A phenylalanine closed the target chain, and its ring formed part of the site we are going to look at. The target was an IS110 family transposase from Hyphomicrobiales, possibly just one domain of it, and the binder was an antibody Fv.

Here is the target: MTTGDRPELKPVNVGAAAIDIGSKMHMAAVNPACTDIPVRTFGTFTEDLHHLTDWFKACGVTSVAMESTGVYWIPVYEILEQRGFEVILVNARYAKNVPGRKSDVSDAAWLRQLHSYGLLRGSF

And here is the starting design: VH: QVQLQQSGPELVRPGVSVKISCKGSGYTYSRSIIHWVKQSHAKSLEWIGVFITLIDKINYNQKFKGRATMTVDKSSSTAYMELARLTSEDSAIYYCARVVLDIGSSKISEYWGQGTSVTVSS VL: DIVLTQSPASLAVSLGQRATISCRASESLERSDIEYLNWFQQKPGQPPKLLISAGDDRQSGVPARFIGSGSGTDFSLNIHPVEEDDTAMYFCQQEYSDPFTFGGGTKLEIK

Predicted complex (target, then binder):
């Protein structure tokens, strides 16, 4: 065992997920320990959002971070809230400027990682 | 066809406040985003702020923070914007704009009021 | 604040020809493949009307001859063919970050 004493591996929110909001599709990320495909895309229509939330339930998600730019996040927020998830709305500019991001990590996976370590504050 | 009805023109003295109303139609007003925009006679447009009715959250343009107060009466589908301590620089047309998102189609509709002229005389 | 620079300030175009209006942002308006740039039309005595959202997404009821394009910091609105009814002011607007800001406007006239 070579990793038992790593302080950087102490997430406070193992049920953290994130959504990178798009106009035609959304990219969602869950804890990589839950699945071998931890980043997926979903459509923007109501049935697609139900598929997204079903996947979150299957992966043990409890709290979702997402960006609140424009209006495209609103239908996602409503469905997540109706399905019982905690939603943390963040400003995309703040999340992008947090140091330590690896260059090959998607925006959704990065936002989820920040959320899993408790490094986000709601921007609203 | 206008779907938002704003209150009528105002002629006021410097130093007073004006409160503009913006009455919308429909019972989905609680899902709306309400913007307020200033247009001076030089055609420039300035964003004053937004009221996000779903979560009762307001973001003001810092330029207007402390002078502008935005509220919504959901029962009457009416938004209000009050601007305090008026000067001649505040003479402008003020618009409300309502953004409505149809979850079923993922379509965004944006509606603007007819505008409220505010004139601050010296 | 994000500054939007429109050009030209005024444009006269013959009926049936192409009008091109450009909007340059002081920083990129792209996030997650969304371009947070809108185009508005404003006719005399009327409020602004949203024509195009997200850089290229034409609103319902807007004729296909209105085409938005561009990405990052450089955007354009093309109107082809230009019709008499197109005489108006045109504004770009960003909703990438607070405060939301508008371009200075472009007056389009039919000559």
């Amino acid at each position: 065992m070579t990793t038992g004493d790593r302080p950087e591996l102490k997430p406070v929110n193992v049920g953290a997920a994130a959504i990178d909001i798009g106009s035609k599709m959304h990219m969602a990320a869950v804890n990589p320990a839950c699945t071998d495909i931890p980043v997926r895309t979903f459509g923007t229509f109501t049935e697609d959002l139900h598929h997204l939330t079903d996947w979150f339930k299957a992966c043990g998600v409890t709290s979702v971070a997402m960006e609140s730019t424009g209006v495209y996040w609103i239908p996602v927020y409503e469905i997540l809230e109706q399905r019982g998830f905690e939603v943390i709305l963040v400003n995309a500019r703040y999340a992008k400027n947090v140091p330590g991001r690896k260059s090959d990590v998607s925006d959704a996976a990065w936002l989820r990682q920040l959320h899993s370590y408790g490094l986000l504050r709601g921007s609203f | 066809q206008v779907q938002l009805q704003q209150s009528g023109p105002e002629l006021v003295r410097p130093g007073v406040s004006v409160k503009i109303s913006c009455k919308g139609s429909g019972y989905t007003y609680s899902r709306s985003i309400i913007h307020w925009v200033k247009q001076s006679h030089a055609k420039s447009l300035e964003w004053i702020g937004v009221f996000i009715t779903l979560i009762d959250k307001i973001n003001y343009n810092q330029k207007f923070k402390g002078r502008a107060t935005m509220t919504v009466d959901k029962s009457s589908s009416t938004a209000y914007m009050e601007l305090a301590r008026l000067t001649s620089e505040d003479s402008a047309i003020y618009y409300c704009a309502r953004v409505v998102l149809d979850i079923g189609s993922s379509k965004i509709s944006e509606y603007w009021g007819q505008g409220t002229s505010v004139t601050v005389s010296s | 604040d994000i500054v939007l620079t429109q050009s030209p300030a005024s444009l006269a175009v013959s009926l049936g020809q192409r009008a091109t209006i450009s909007c340059r942002a002081s920083e990129s308006l792209e996030r997650s493949d969304i371009e947070y740039l809108n185009w508005f039309q404003q006719k005399p005595g009327q409020p602004p009307k949203l024509l195009i959202s997200a850089g290229d997404d034409r609103q319902s009821g807007v004729p296909a001859r209105f085409i938005g394009s561009g990405s990052g910091t450089d955007f354009s609105l093309n109107i082809h063919p230009v019709e008499e009814d197109d005489t108006a002011m045109y504004f770009c607007q960003q909703e990438y970050s607070d405060p939301f800001t508008f371009g200075g406007g472009t007056k389009l006239e039919i000559k």

Every structure and every verdict on binding came from computation, and none was measured. Numbering runs sequentially along each chain. I will call binder residues heavy or light, so all others belong to the target.

At the start, the heavy chain covered a largely hydrophobic surface running from V71 to Y77 and taking in that phenylalanine, F124. The light chain met more polar ground around D20, E67 and R93.

The first candidate carried heavy L101I in CDR-H3, where the leucine rested on I74 and P75. It was predicted to bind about as strongly as the starting design, which stayed the running best. Isoleucine kept both contacts and added V71, suggesting that either aliphatic shape suited this patch.

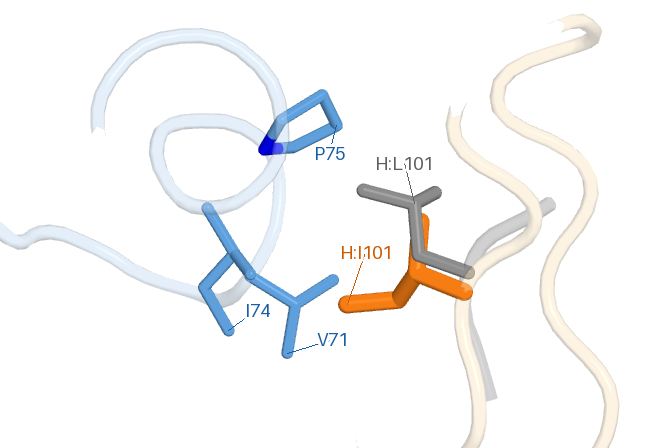
Heavy L101I beside V71, I74 and P75, with the old side chain gray, the new one orange and target residues blue. Only one of the repeated predictions is pictured each time, with dashes for its possible hydrogen bonds; a bond that most other predictions lack is treated as absent in the text.

Further along that loop, heavy I103L replaced an isoleucine lying against P75. According to the structural model, the substitution left binding essentially unaffected, and it was not kept. The leucine could not be placed reliably, so the contacts offered no explanation.

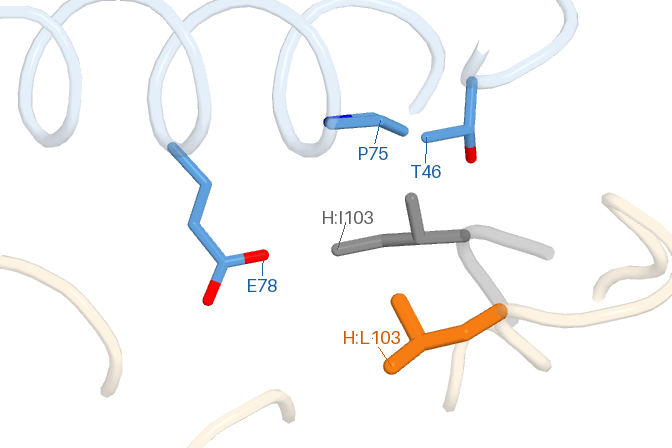
Heavy I103L with target T46, P75 and E78.

Next came heavy I108V with light S97D. The isoleucine touched V71 and Y72, while the serine, in CDR-L3, hydrogen-bonded to R93. This variant was predicted to be the stronger binder and became the running best. Valine held only Y72, while aspartate lay against R93 and formed a salt bridge. That charge pairing plausibly helped, although neither substitution was tested alone.

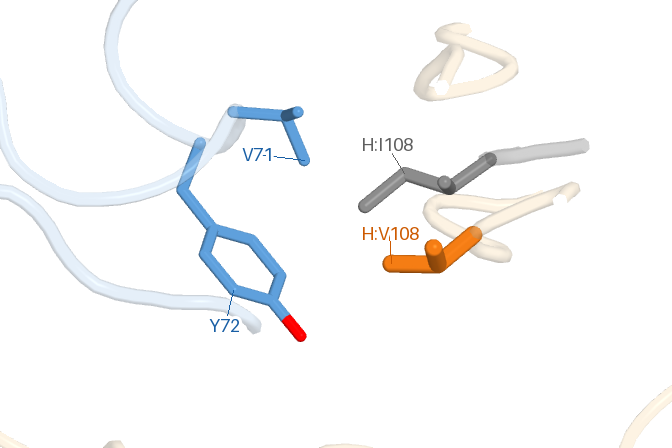
Heavy I108V with target V71 and Y72.

Heavy I52N then changed a CDR-H2 residue resting on W73, and light D57Q changed a CDR-L2 residue with no lasting target contact. Carrying both, the binder formed a far weaker modelled interaction, and the pair was dropped. Neither new side chain had a dependable position. I suspect the cost lay in removing hydrophobic cover from the tryptophan, but the pairing left that open.

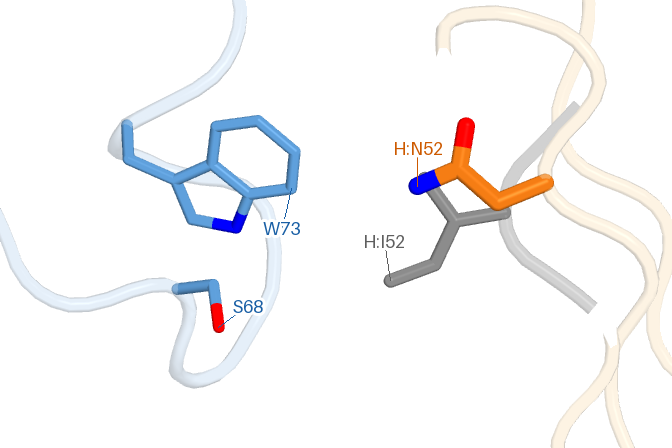
Heavy I52N with target S68 and W73.

Also in CDR-H2, heavy N59R replaced an asparagine that only grazed S123. Bearing this substitution, the binder was expected to hold the target more strongly, and it became the running best. Arginine settled against F124, as did heavy I52. Its length and flat guanidinium group probably suited an aromatic ring beyond the asparagine's easy reach.

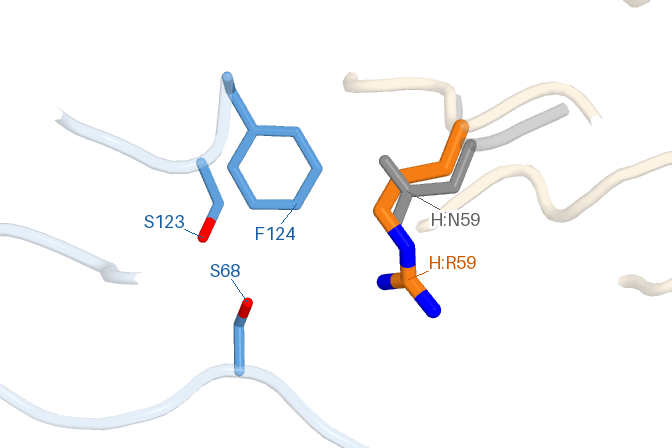
Heavy N59R with target S68, S123 and F124.

Light Y36H and light E95S arrived together. The tyrosine leaned on T69, and the glutamate brushed T69 and G70. Introducing the pair lowered predicted binding, so it was discarded. Histidine found no stable contact, serine only skimmed T69, and light D33 lost contacts with G22 and the S23 backbone. Either smaller side chain may have left CDR-L1 less well supported.

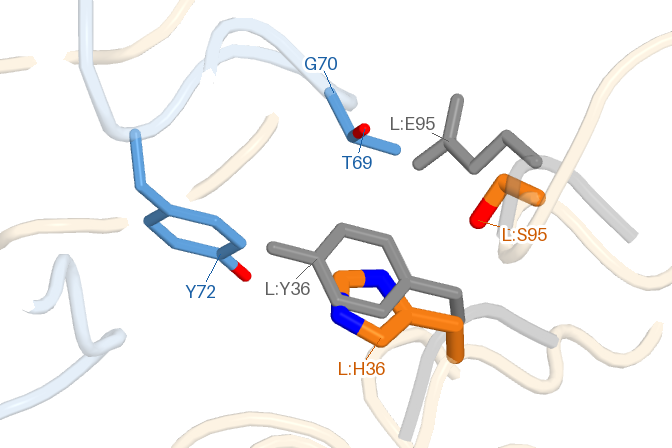
Light Y36H and light E95S with target T69, G70 and Y72.

Another candidate combined heavy R31K with light S32D. The arginine, in CDR-H1, made a salt bridge with E78, and the serine, in CDR-L1, hydrogen-bonded to the I21 backbone. This binder was computed to bind far more weakly than the running best and was set aside. Lysine did not hold E78, and aspartate sat near D20, E67 and D107. Both the lost bridge and repulsion among acids could have contributed.

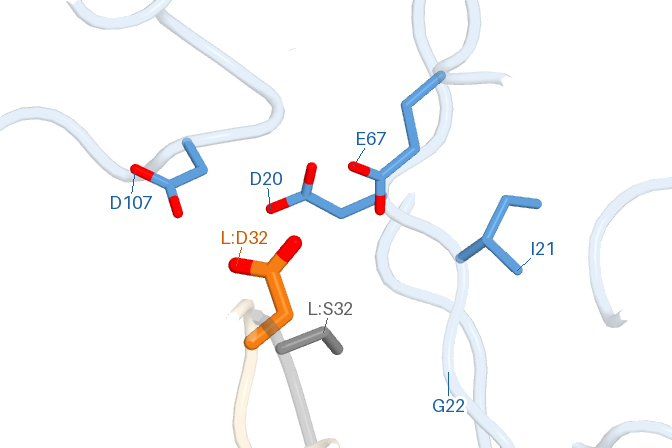
Light S32D with target D20, I21, G22, E67 and D107.

Heavy L101I returned alongside light R31K. The leucine now touched V71, Y72 and P75, while the arginine bridged to E67, hydrogen-bonded to T69 and rested on A92. According to the model, binding hardly moved, and the running best stood. Isoleucine kept V71 and P75, and lysine gave up T69 and A92 but paired with E67 and D107. Retaining a positive charge among those acids may have been enough.

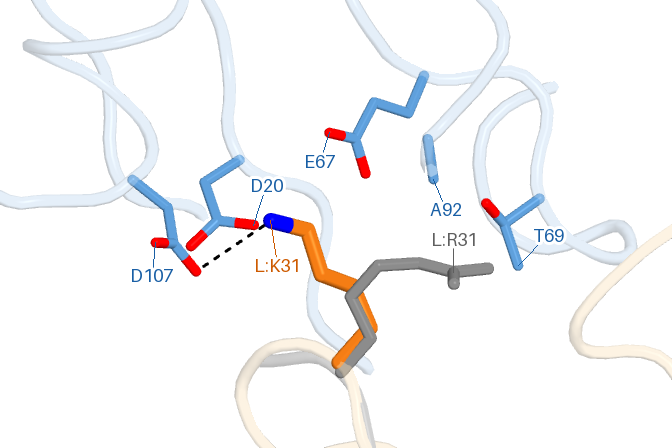
Light R31K with target D20, E67, T69, A92 and D107.

Light D33Q and light D97W replaced two aspartates. The former touched G22 and hydrogen-bonded to S23 and the K24 backbone, and the latter held the bridge to R93. Versus the running best, this variant was predicted to be the weaker binder, and it went no further. Glutamine merely brushed M25, while tryptophan spread over N91, R93 and Y94. The added surface apparently did not repay the lost polar bonds.

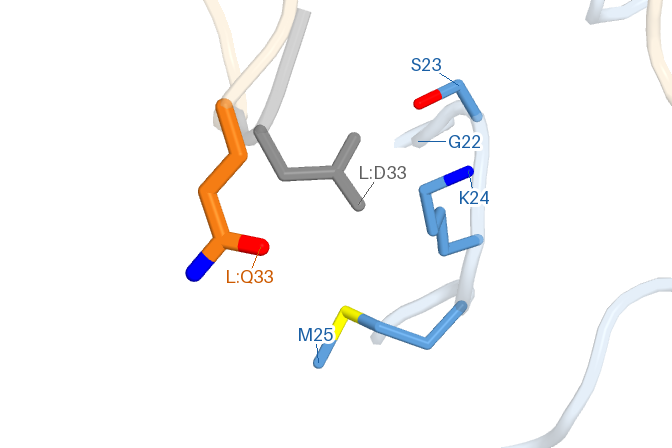
Light D33Q with target G22, S23, K24 and M25.

Back in CDR-H3, heavy G104D put a side chain on a glycine that scarcely reached F45. With it, the binder formed a stronger modelled interaction and took over as the running best. Aspartate hydrogen-bonded to T46, which probably gave this hydrophobic loop a polar anchor.

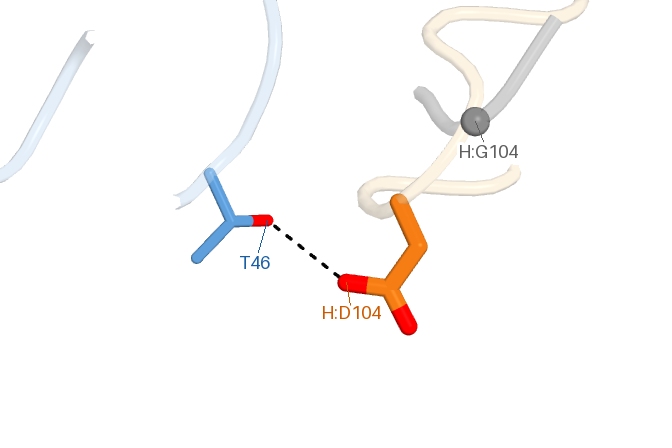
Heavy G104D with target T46.

Light F100Y added a hydroxyl to a CDR-L3 ring in faint contact with G70. Bearing it, the binder had much the same predicted strength, so phenylalanine stayed. Tyrosine did hydrogen-bond to the G70 backbone, but perhaps that only covered the cost of taking a hydroxyl out of water.

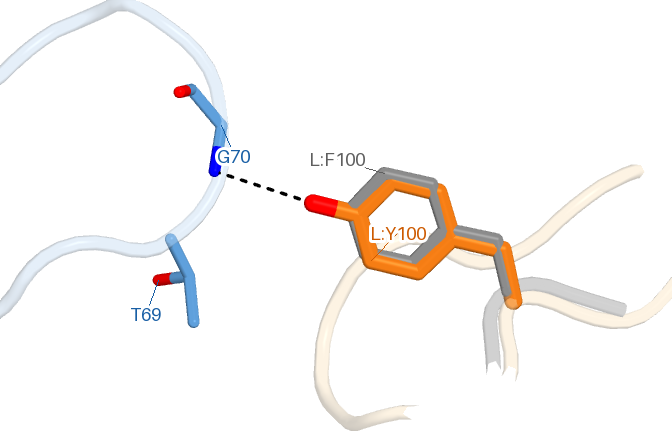
Light F100Y with target T69 and G70.

Heavy I55T altered a CDR-H2 isoleucine that touched both Y77 and F124. Introducing it sharply lowered computed binding, and it was rejected. Threonine kept Y77 but lost F124. Though branched like isoleucine, it was probably too short and too polar to span the two rings.

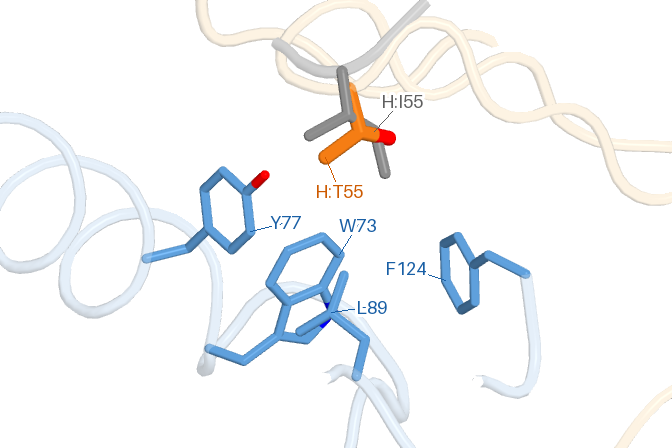
Heavy I55T with target W73, Y77, L89 and F124.

Light E30R reversed a charge in CDR-L1, where the glutamate had no persistent partner on the target. This candidate was predicted to bind more strongly and became the running best. Arginine had no persistent partner either, so the contacts did not explain the gain. Longer-range attraction to the target's acidic patch was one possibility.

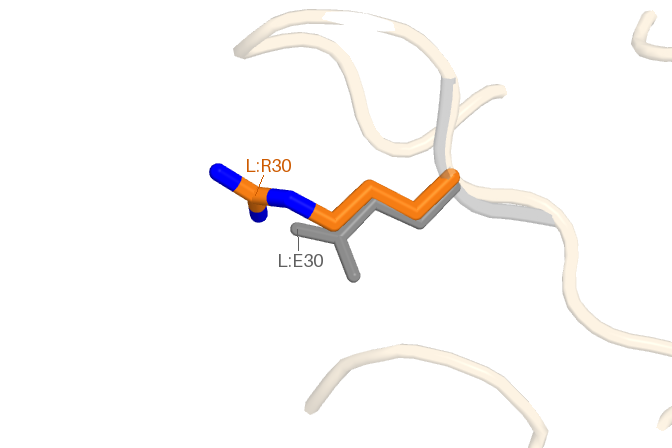
Light E30R, with no target residue near enough to draw.

Light S32I revisited the serine bonded to the I21 backbone. According to the model, it greatly decreased binding, and serine was retained. Isoleucine touched D20, I21, G22 and M25, but the hydrogen bond was gone. Together with the earlier aspartate, this suggested a niche suited to a small, neutral hydroxyl.

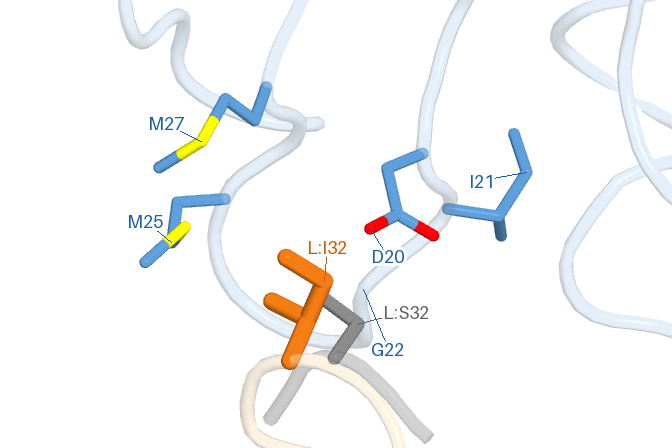
Light S32I with target D20, I21, G22, M25 and M27.

Heavy S106L was paired with light E95D. The serine lightly touched T44 and F45, as the glutamate did T69 and G70. Versus the running best, this variant was expected to be much the weaker binder, and it was dropped. Leucine pressed against T44 and F45, and aspartate remained peripheral, but heavy I103 lost T46 and heavy D104 lost its bond to that residue's backbone. The added bulk may have displaced CDR-H3, though the light substitution could also have mattered.

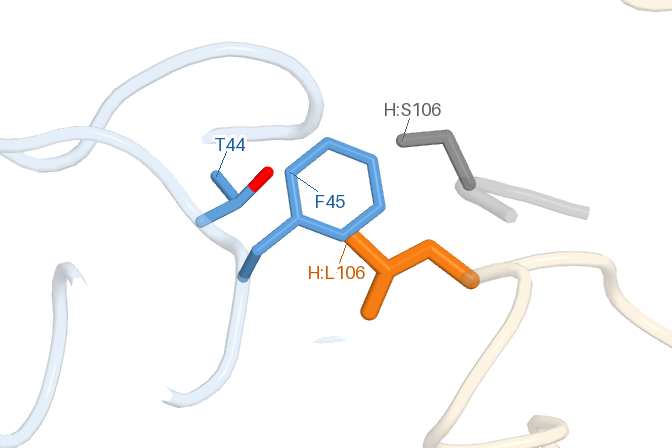
Heavy S106L with target T44 and F45.

Heavy I103D placed a charge where isoleucine now lay against T46 and P75. Carrying it, the binder formed a weaker predicted interaction, and the running best stood. Aspartate made no lasting contact, and heavy D104 again lost the T46 backbone. Since leucine had been tolerated, this position seemed to need hydrophobic character more than an exact shape.

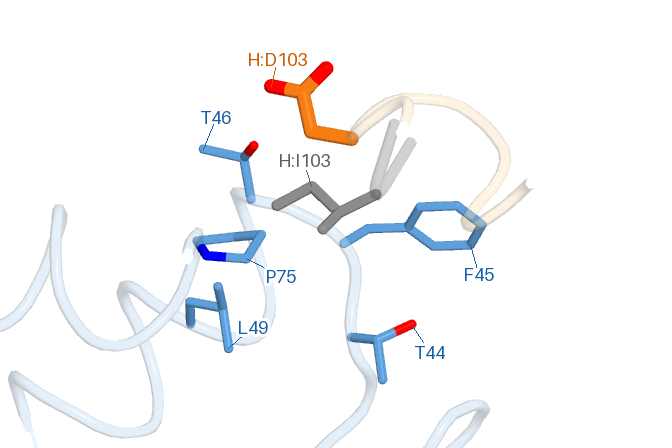
Heavy I103D with target T44, F45, T46, L49 and P75.

The best design overall therefore carried heavy N59R, heavy G104D, heavy I108V, light E30R and light S97D. It was predicted to bind far more strongly than the start, with a confidently modelled interface.

Here is its sequence: VH: QVQLQQSGPELVRPGVSVKISCKGSGYTYSRSIIHWVKQSHAKSLEWIGVFITLIDKIRYNQKFKGRATMTVDKSSSTAYMELARLTSEDSAIYYCARVVLDIDSSKVSEYWGQGTSVTVSS VL: DIVLTQSPASLAVSLGQRATISCRASESLRRSDIEYLNWFQQKPGQPPKLLISAGDDRQSGVPARFIGSGSGTDFSLNIHPVEEDDTAMYFCQQEYDDPFTFGGGTKLEIK

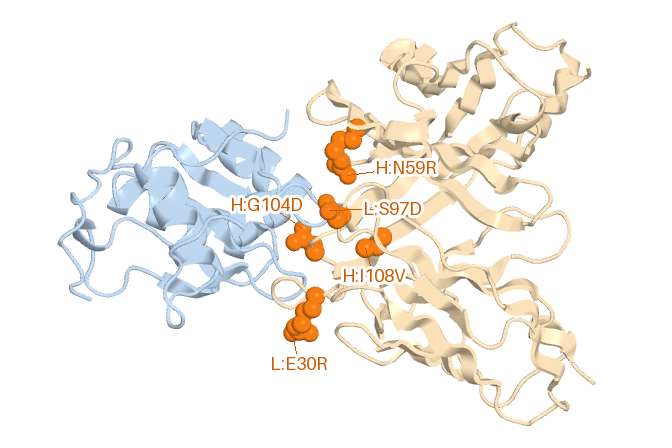
The final complex, with the target pale blue, the binder pale orange and side chains that differ from the start as orange spheres.

So what did this target want? On the heavy chain, the predictions favored hydrophobic side chains at heavy 52 and 55 against W73, Y77 and F124, with arginine at heavy 59 also reaching that terminal ring. They favored aliphatic residues at heavy 101 and 103 around P75, and an aspartate at heavy 104 bonded to T46.

On the light chain, they favored serine at light 32 and, for unclear reasons, arginine at light 30. Paired substitutions gave more tentative support to a positive charge at light 31 facing E67, aspartates at light 33 and 97 for the S23 loop and R93, and keeping light Y36, light E95 and heavy R31.

The predictions argued against polar residues on the hydrophobic patch, bulk at light 32 and, less certainly, an acid there or bulk at heavy 106. Extra packing did not pay when it came at the price of established hydrogen bonds or salt bridges.